# Design review: a minibinder for a Rhodococcus MurR/RpiR regulator

The target is a MurR/RpiR family transcriptional regulator from an unclassified Rhodococcus, possibly a single domain of it.

Target sequence: MTPSERRVAEVCLERSGDVAWGSVADLAARSRTSSATVVRACRSLGYAGFRHLRGALLEELGASARESPPRRQVGPASAADVLRSTFADMSEGLRKTLGALDPVAVDRAVRLLAAADVVLVLGNGRSAPLAMASAALFVQAGRRTQAPADAFVQKLTASRLLRPNVVLAVSCSGQNPSTLDAVEAARATGRASVVGLSCRAESALIESSDIGIVVPGGEPVSVLATLMSLQIASFSLTTESFDG

Starting binder: MSEETKEEITEAFIQLKKELNDYYKKAAESLKKEGVSDEELEEVYKAFEKLIKDLTEFKEKLIS

The two are predicted to dock like this:
Amino acid sequence: MTPSERRVAEVCLERSGDVAWGSVADLAARSRTSSATVVRACRSLGYAGFRHLRGALLEELGASARESPPRRQVGPASAADVLRSTFADMSEGLRKTLGALDPVAVDRAVRLLAAADVVLVLGNGRSAPLAMASAALFVQAGRRTQAPADAFVQKLTASRLLRPNVVLAVSCSGQNPSTLDAVEAARATGRASVVGLSCRAESALIESSDIGIVVPGGEPVSVLATLMSLQIASFSLTTESFDG
Amino acid sequence: MSEETKEEITEAFIQLKKELNDYYKKAAESLKKEGVSDEELEEVYKAFEKLIKDLTEFKEKLIS
């Protein structure tokens, strides 16, 4: 185990409550390391990934309310059960999302993204890693992309958008205050369209979006699969922008 | 959707499935070394295989 991976493990042991309710990025920041190192540390500890580790920490926190031992090792049978349920949750999430995706909304989102000069990608808290992944895909495809991590910079950037620009906002809850602030700043200009992606249809983000995409599965795999598909489809339409 | 776009989406999903499979293999080996029963490992495998099947179906429906 590397020194950086050891720091991640130490944070998990000393601050399990903070880790249990935080993101990969939160853990990386607390551990003074990268998100990639956090993922490797989770695997070195015998977990499927951050979600599996977080699930184990949440179980332990429930047990700690009953004065459980300070060492927090999930037994093999419990770890297998958590892993099985994690895969089952991801599978159900994909099934729910497939049944709920609105093909009209998807098509409209793809066309807006394809027509955009600059895409501002927003995601905060638990949705920040998904926004980072989405932005990286746009950059790899040669698209002009902005994905500031700081909430003030998000709002400022959004307020300065010019046509034809698009905000791609990701908030699983659809209620993140920083994300909503930036969306409202973009809408106030009248110069940017908003594609909002949320796990909840009746959320502030969906209500504030020009096009709402609902991913009711809520699991990272469902959100990522949906984002990848929208983005890749938009790249093809950009090269074929001849009728519409 | 163009056939080129369908292929690009398919390649992205193949890469995602490969990463999930690599993760599953390492996790299953770790569980086996810690003494998890073959029956419990089989249940993990079944859940993983269903995930891969559902991911493939998700992709197929999106590009159809």

All structures and binding effects described here were computed, and none was measured.

## Helix 1 and the target's A79–A80 patch

Round 1 made L31->V in binder helix 1, where leucine rested against target A79 and A80. Predicted association improved, and the variant became the reference. Valine kept both contacts, while binder A27 reached target L83 and binder V44 reached target R84. The shorter side chain may have let the helices settle closer.

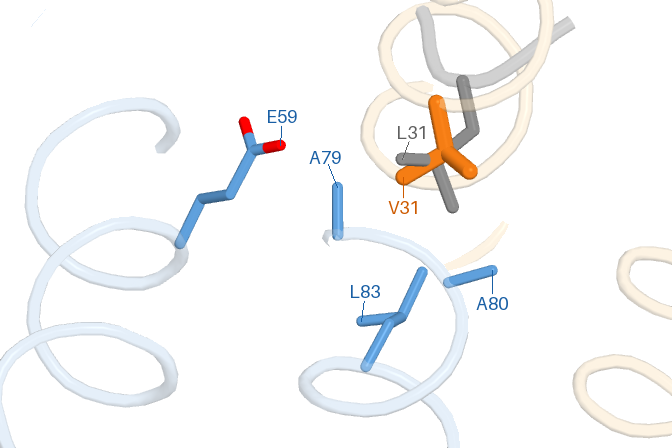
L31->V near target A79, A80 and L83, with the old binder laid onto the new pose, the old side chain gray, the new one orange and target residues blue. Throughout, dashed lines are the polar contacts of just the one model drawn; the text follows the consensus of the predictions, so the two can differ.

## The faces along target M228, F87 and L98

Round 2 combined A12->W, Y24->F and E43->D. A12 had grazed target M228 and I232, Y24 lay against target F87, and E43 brushed target R84. The computed effect on binding was strongly detrimental. Tryptophan spread over target L224, A225, M228 and I232, but binder F13 and L16 lost target M228. Its bulk may have displaced them, though it was not tested alone.

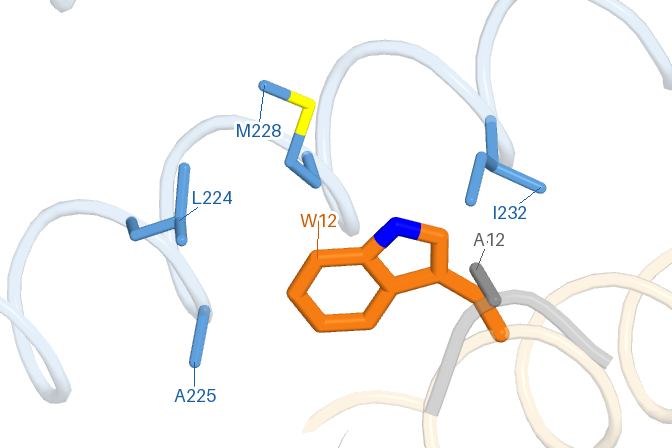
A12->W beside target L224, A225, M228 and I232.

Round 3 made V44->A, K50->R and L55->H in helix 2. V44 had contacted target A80, L83, R84 and F87, while K50 grazed target S91 and L55 met target L94. Affinity was estimated to be far below the reference's, and the binder could not be placed reliably. Shrinking one nonpolar contact and making another polar could both have contributed.

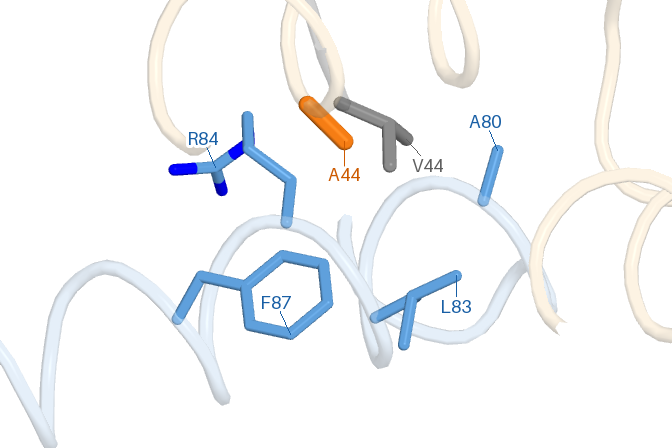
V44->A near target A80, L83, R84 and F87, with the variant laid onto the reference pose.

Round 4 tested K61->F, where lysine lay against target L98. The computed verdict on binding was unfavorable. Phenylalanine also reached only L98, so the ring apparently found no additional surface in this setting.

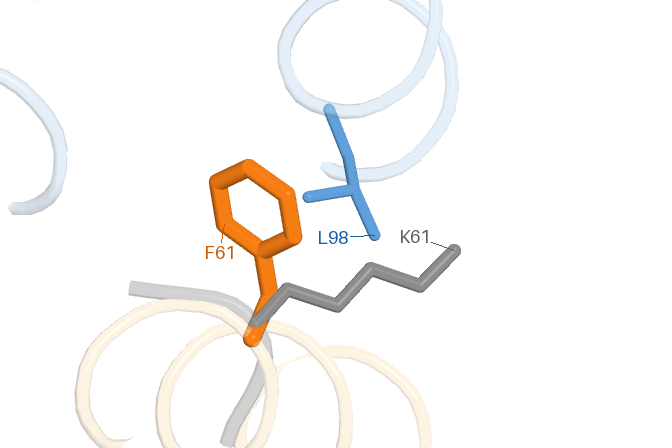
K61->F beside target L98, with the old binder laid onto the new pose.

Round 5 made Y23->L, replacing a helix 1 ring that touched target F87. Predicted affinity came out much lower. Leucine made no consistent target contact, suggesting that this position needed tyrosine's reach or aromatic face.

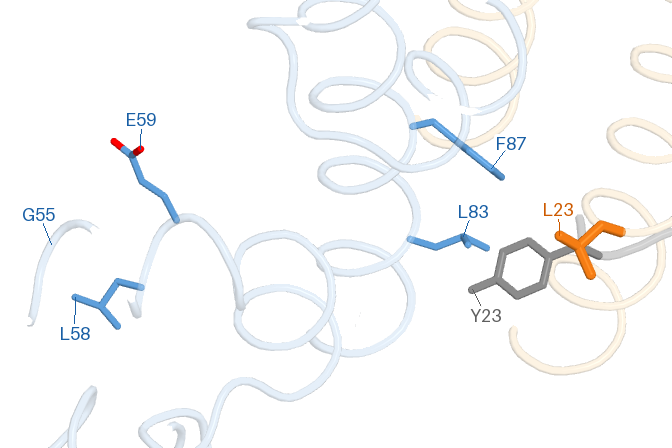
Y23->L near target L83 and F87.

Round 6 tried L62->Y at the end of helix 2, where leucine skimmed target L101 and S229. The binder's modelled hold was much weaker. Tyrosine engaged both residues more fully, but binder T5 lost its hydrogen bond to target S236. The hydroxyl may have been hard to accommodate in this largely nonpolar area.

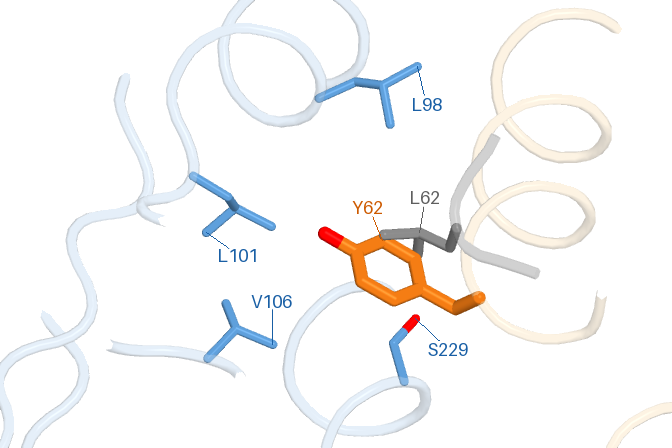
L62->Y among target L98, L101, V106 and S229.

## Around the binder's turn and target L83

Round 7 combined the reversion V31->L with G35->S and A47->M. V31 had touched target A79 and A80, loop residue G35 had no steady partner, and A47 met target R84. Predicted association deteriorated sharply, with no dependable pose. The reversion undid the earlier gain, but losing a flexible glycine or adding bulk beside R84 may also have mattered.

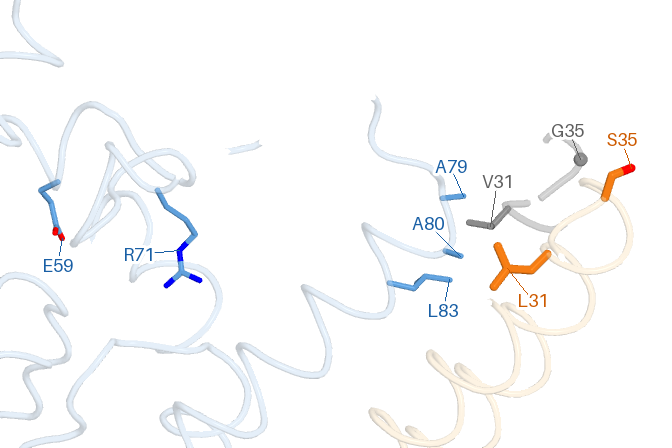
V31->L and G35->S near target R71, A79, A80 and L83.

Round 8 made A27->V, where alanine sat against target L83. The predicted effect was severely detrimental, and the binder's position became uncertain. A branched side chain probably did not fit the space alanine occupied.

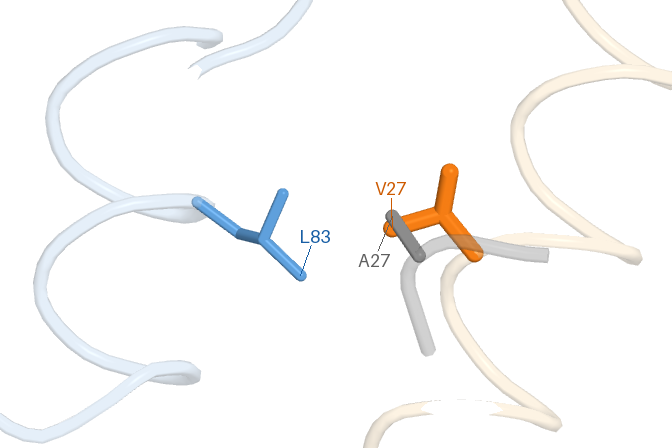
A27->V beside target L83.

## Helix 2 and the target's L94–L98 stretch

Round 9 tested F58->L, replacing a ring in contact with target L94, T97, L98 and A225. Estimated affinity fell far below the reference's. Leucine retained only L94 and L98, and new contacts from binder D54, E57 and K61 did not compensate. The ring's ability to span two target helices was probably important.

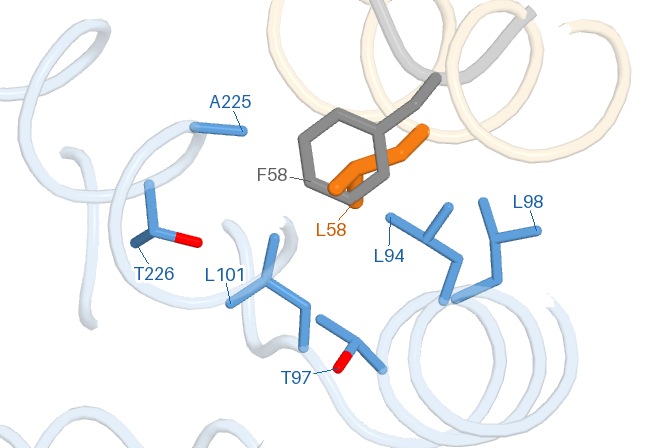
F58->L among target L94, T97, L98 and A225.

Round 10 made S30->A, E34->D and D54->E. The first two positions had no stable target contact, and D54 lightly touched target S91 and L94. The prediction for binding was strongly unfavorable, and no trustworthy pose emerged. The contacts did not explain so large a loss from such conservative mutations.

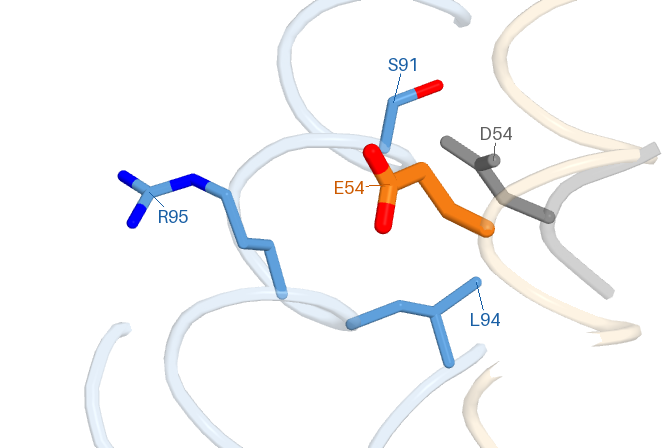
D54->E near target S91, L94 and R95.

## Target F87, I232 and the charged rim

Round 11 combined I9->V, Y24->E and F48->M. I9 had rested on target I232, while Y24 and F48 both met target F87. Computed affinity was much lower, and the complex could not be modelled with confidence. Removing two rings around F87, one in favor of a charge, was a plausible cause, though the shorter residue 9 may have contributed.

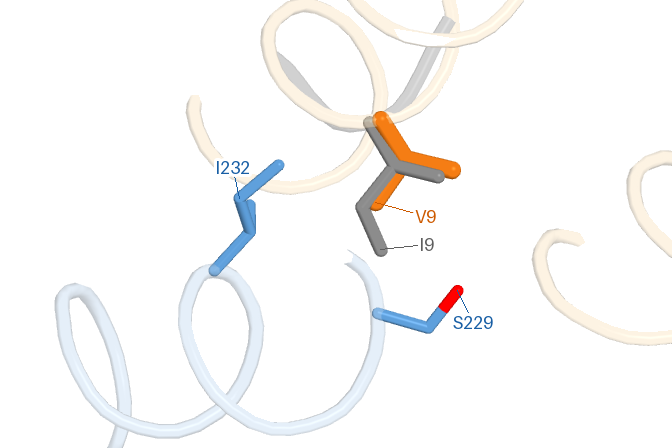
I9->V near target S229 and I232, with the variant laid onto the reference pose.

Round 12 made E40->L, replacing a glutamate close to the like charge of target D81. The predicted hold was far weaker, with no reliable placement. Removing the apparent repulsion did not help, and the contacts did not show why.

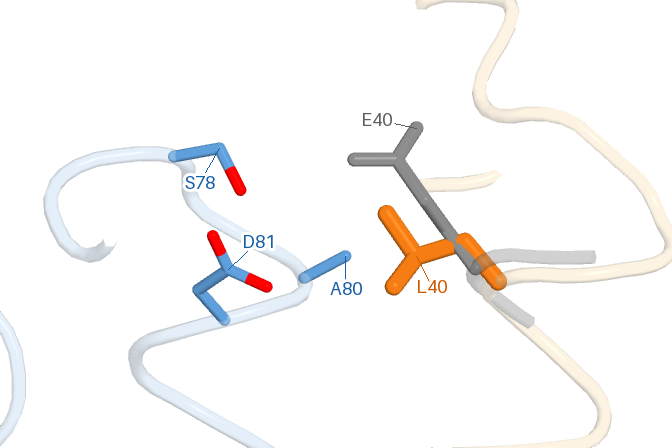
E40->L near target S78, A80 and D81, with the variant laid onto the reference pose.

Round 13 brought together K33->I, E43->R and F48->L. K33 had no lasting target contact, E43 grazed target R84, and F48 lay against target F87. Modelled association deteriorated greatly, leaving the pose unresolved. A positive charge near R84 or the loss of the ring at 48 could have been responsible.

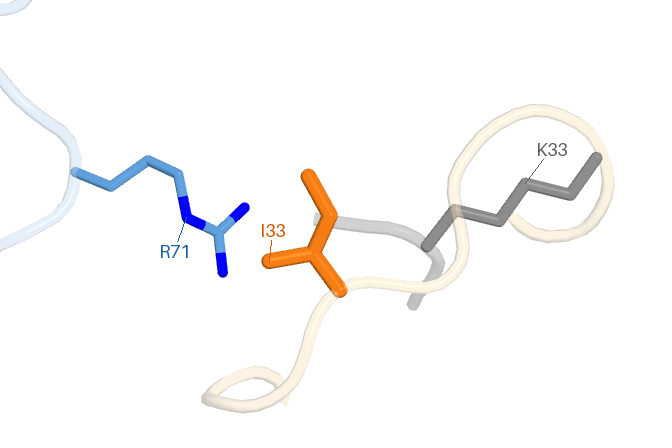
K33->I near target R71, with the variant laid onto the reference pose.

## The helix ends and the surface around target L101

Round 14 made L16->Y, F58->L and K61->V. L16 had touched target M228, F58 spanned target L94, T97, L98 and A225, and K61 met target L98. The computed effect was strongly detrimental. The pose shifted, Y16 kept target M228, and binder L58 and V61 reached only target L98. As in round 9, losing the ring at 58 was a likely factor.

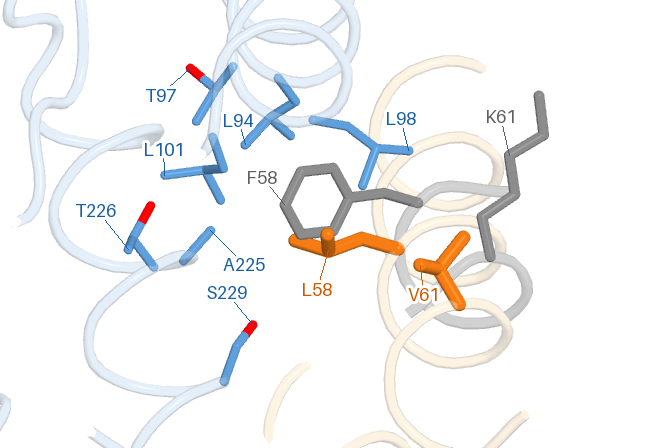
F58->L and K61->V near target L94, T97, L98 and A225.

Round 15 combined E8->I, A27->H and L62->F. E8 had brushed target I232 and S236, A27 touched target L83, and L62 skimmed target L101 and S229. Affinity was estimated to be lower than the reference's. In a shifted pose, I8 met target L137 and Q140, H27 kept target L83, and F62 reached target L101, V106, S229 and L230. However, binder T5 lost target S236 and binder F13 lost target A225. The displacement of helix 1 may have outweighed the new contacts.

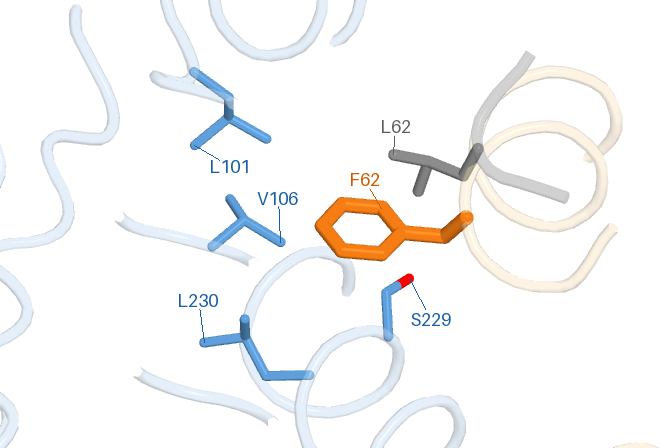
L62->F among target L101, V106, S229 and L230.

Round 16 made Y23->F, E40->L and F58->Y. Y23 had contacted target F87, E40 sat near target D81, and F58 bridged the target's L94–L98 stretch and A225. The computed verdict was strongly unfavorable, without a credible pose. E40->L had done similar damage alone, so the two ring changes could not be judged.

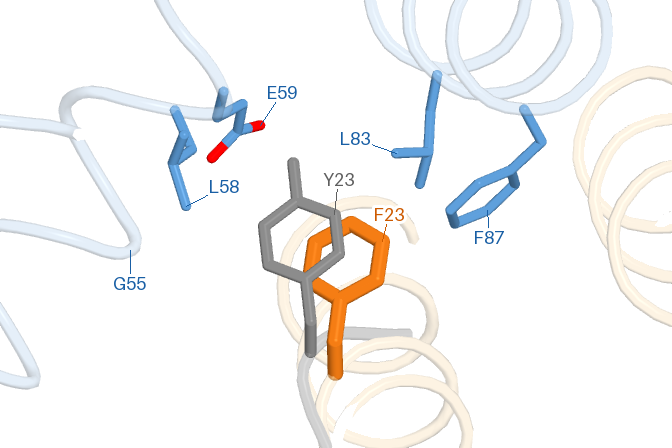
Y23->F near target L83 and F87, with the variant laid onto the reference pose.

Round 17 combined F48->Y, K61->F and L62->F. F48 had met target F87, K61 touched target L98, and L62 grazed target L101 and S229. Predicted affinity came out higher, and this variant became the reference. The pose shifted, with Y48 still against target F87. F61 now covered target L98, L101, P103 and V106, and F62 reached target L101, V106, T226 and S229. Since K61->F had scored poorly alone, the neighboring rings may have worked together on this nonpolar patch, although a contribution from Y48 could not be excluded.

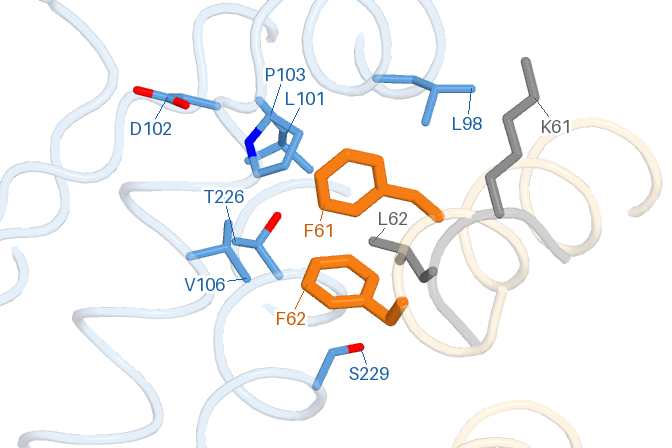
K61->F and L62->F among target L98, L101, P103, V106, T226 and S229.

## The resulting interface

The best design came from round 17 and carried L31->V, F48->Y, K61->F and L62->F. Its interface was modelled with confidence, and its predicted binding was far better than the starting binder's.

Final binder: MSEETKEEITEAFIQLKKELNDYYKKAAESVKKEGVSDEELEEVYKAYEKLIKDLTEFKEFFIS

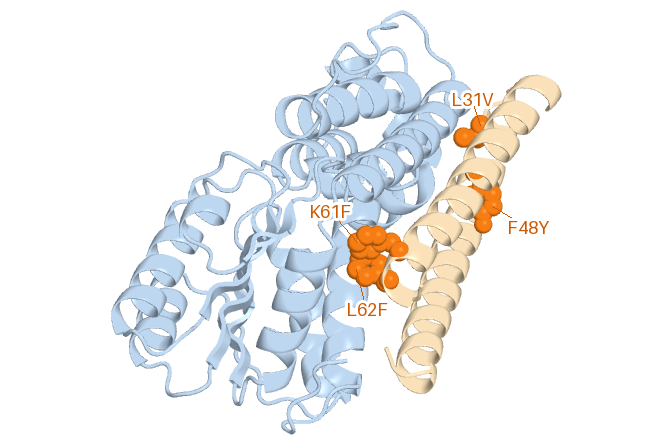
The final complex, with the target pale blue, the binder pale orange and side chains that differ from the start as orange spheres.

The predictions favored a long, mostly nonpolar interface with two aromatic clusters. Binder Y23, Y24 and Y48 surrounded target F87, supported by V44 and L51. Binder F58 bridged the target's L94–L98 stretch and A225, while F61 and F62 extended coverage to target L101, P103 and V106. Smaller side chains suited the other end, with alanine at binder 27 against target L83 and valine at 31 against target A79 and A80.

Binder I9, A12, F13 and L16 lined target A225, M228 and I232. Polar contacts included a hydrogen bond from binder T5 to target S236 and a salt bridge from binder D54 to target R95.

On single-mutation evidence, the predictions argued against leucine at binder 23, 40 or 58, valine at 27, tyrosine at 62, and phenylalanine at 61 without its accompanying changes. Combined mutations suggested, less firmly, keeping a ring at 48 and a small residue at 12. Added bulk was favored only when it covered more nonpolar target surface while preserving the contacts along helix 1.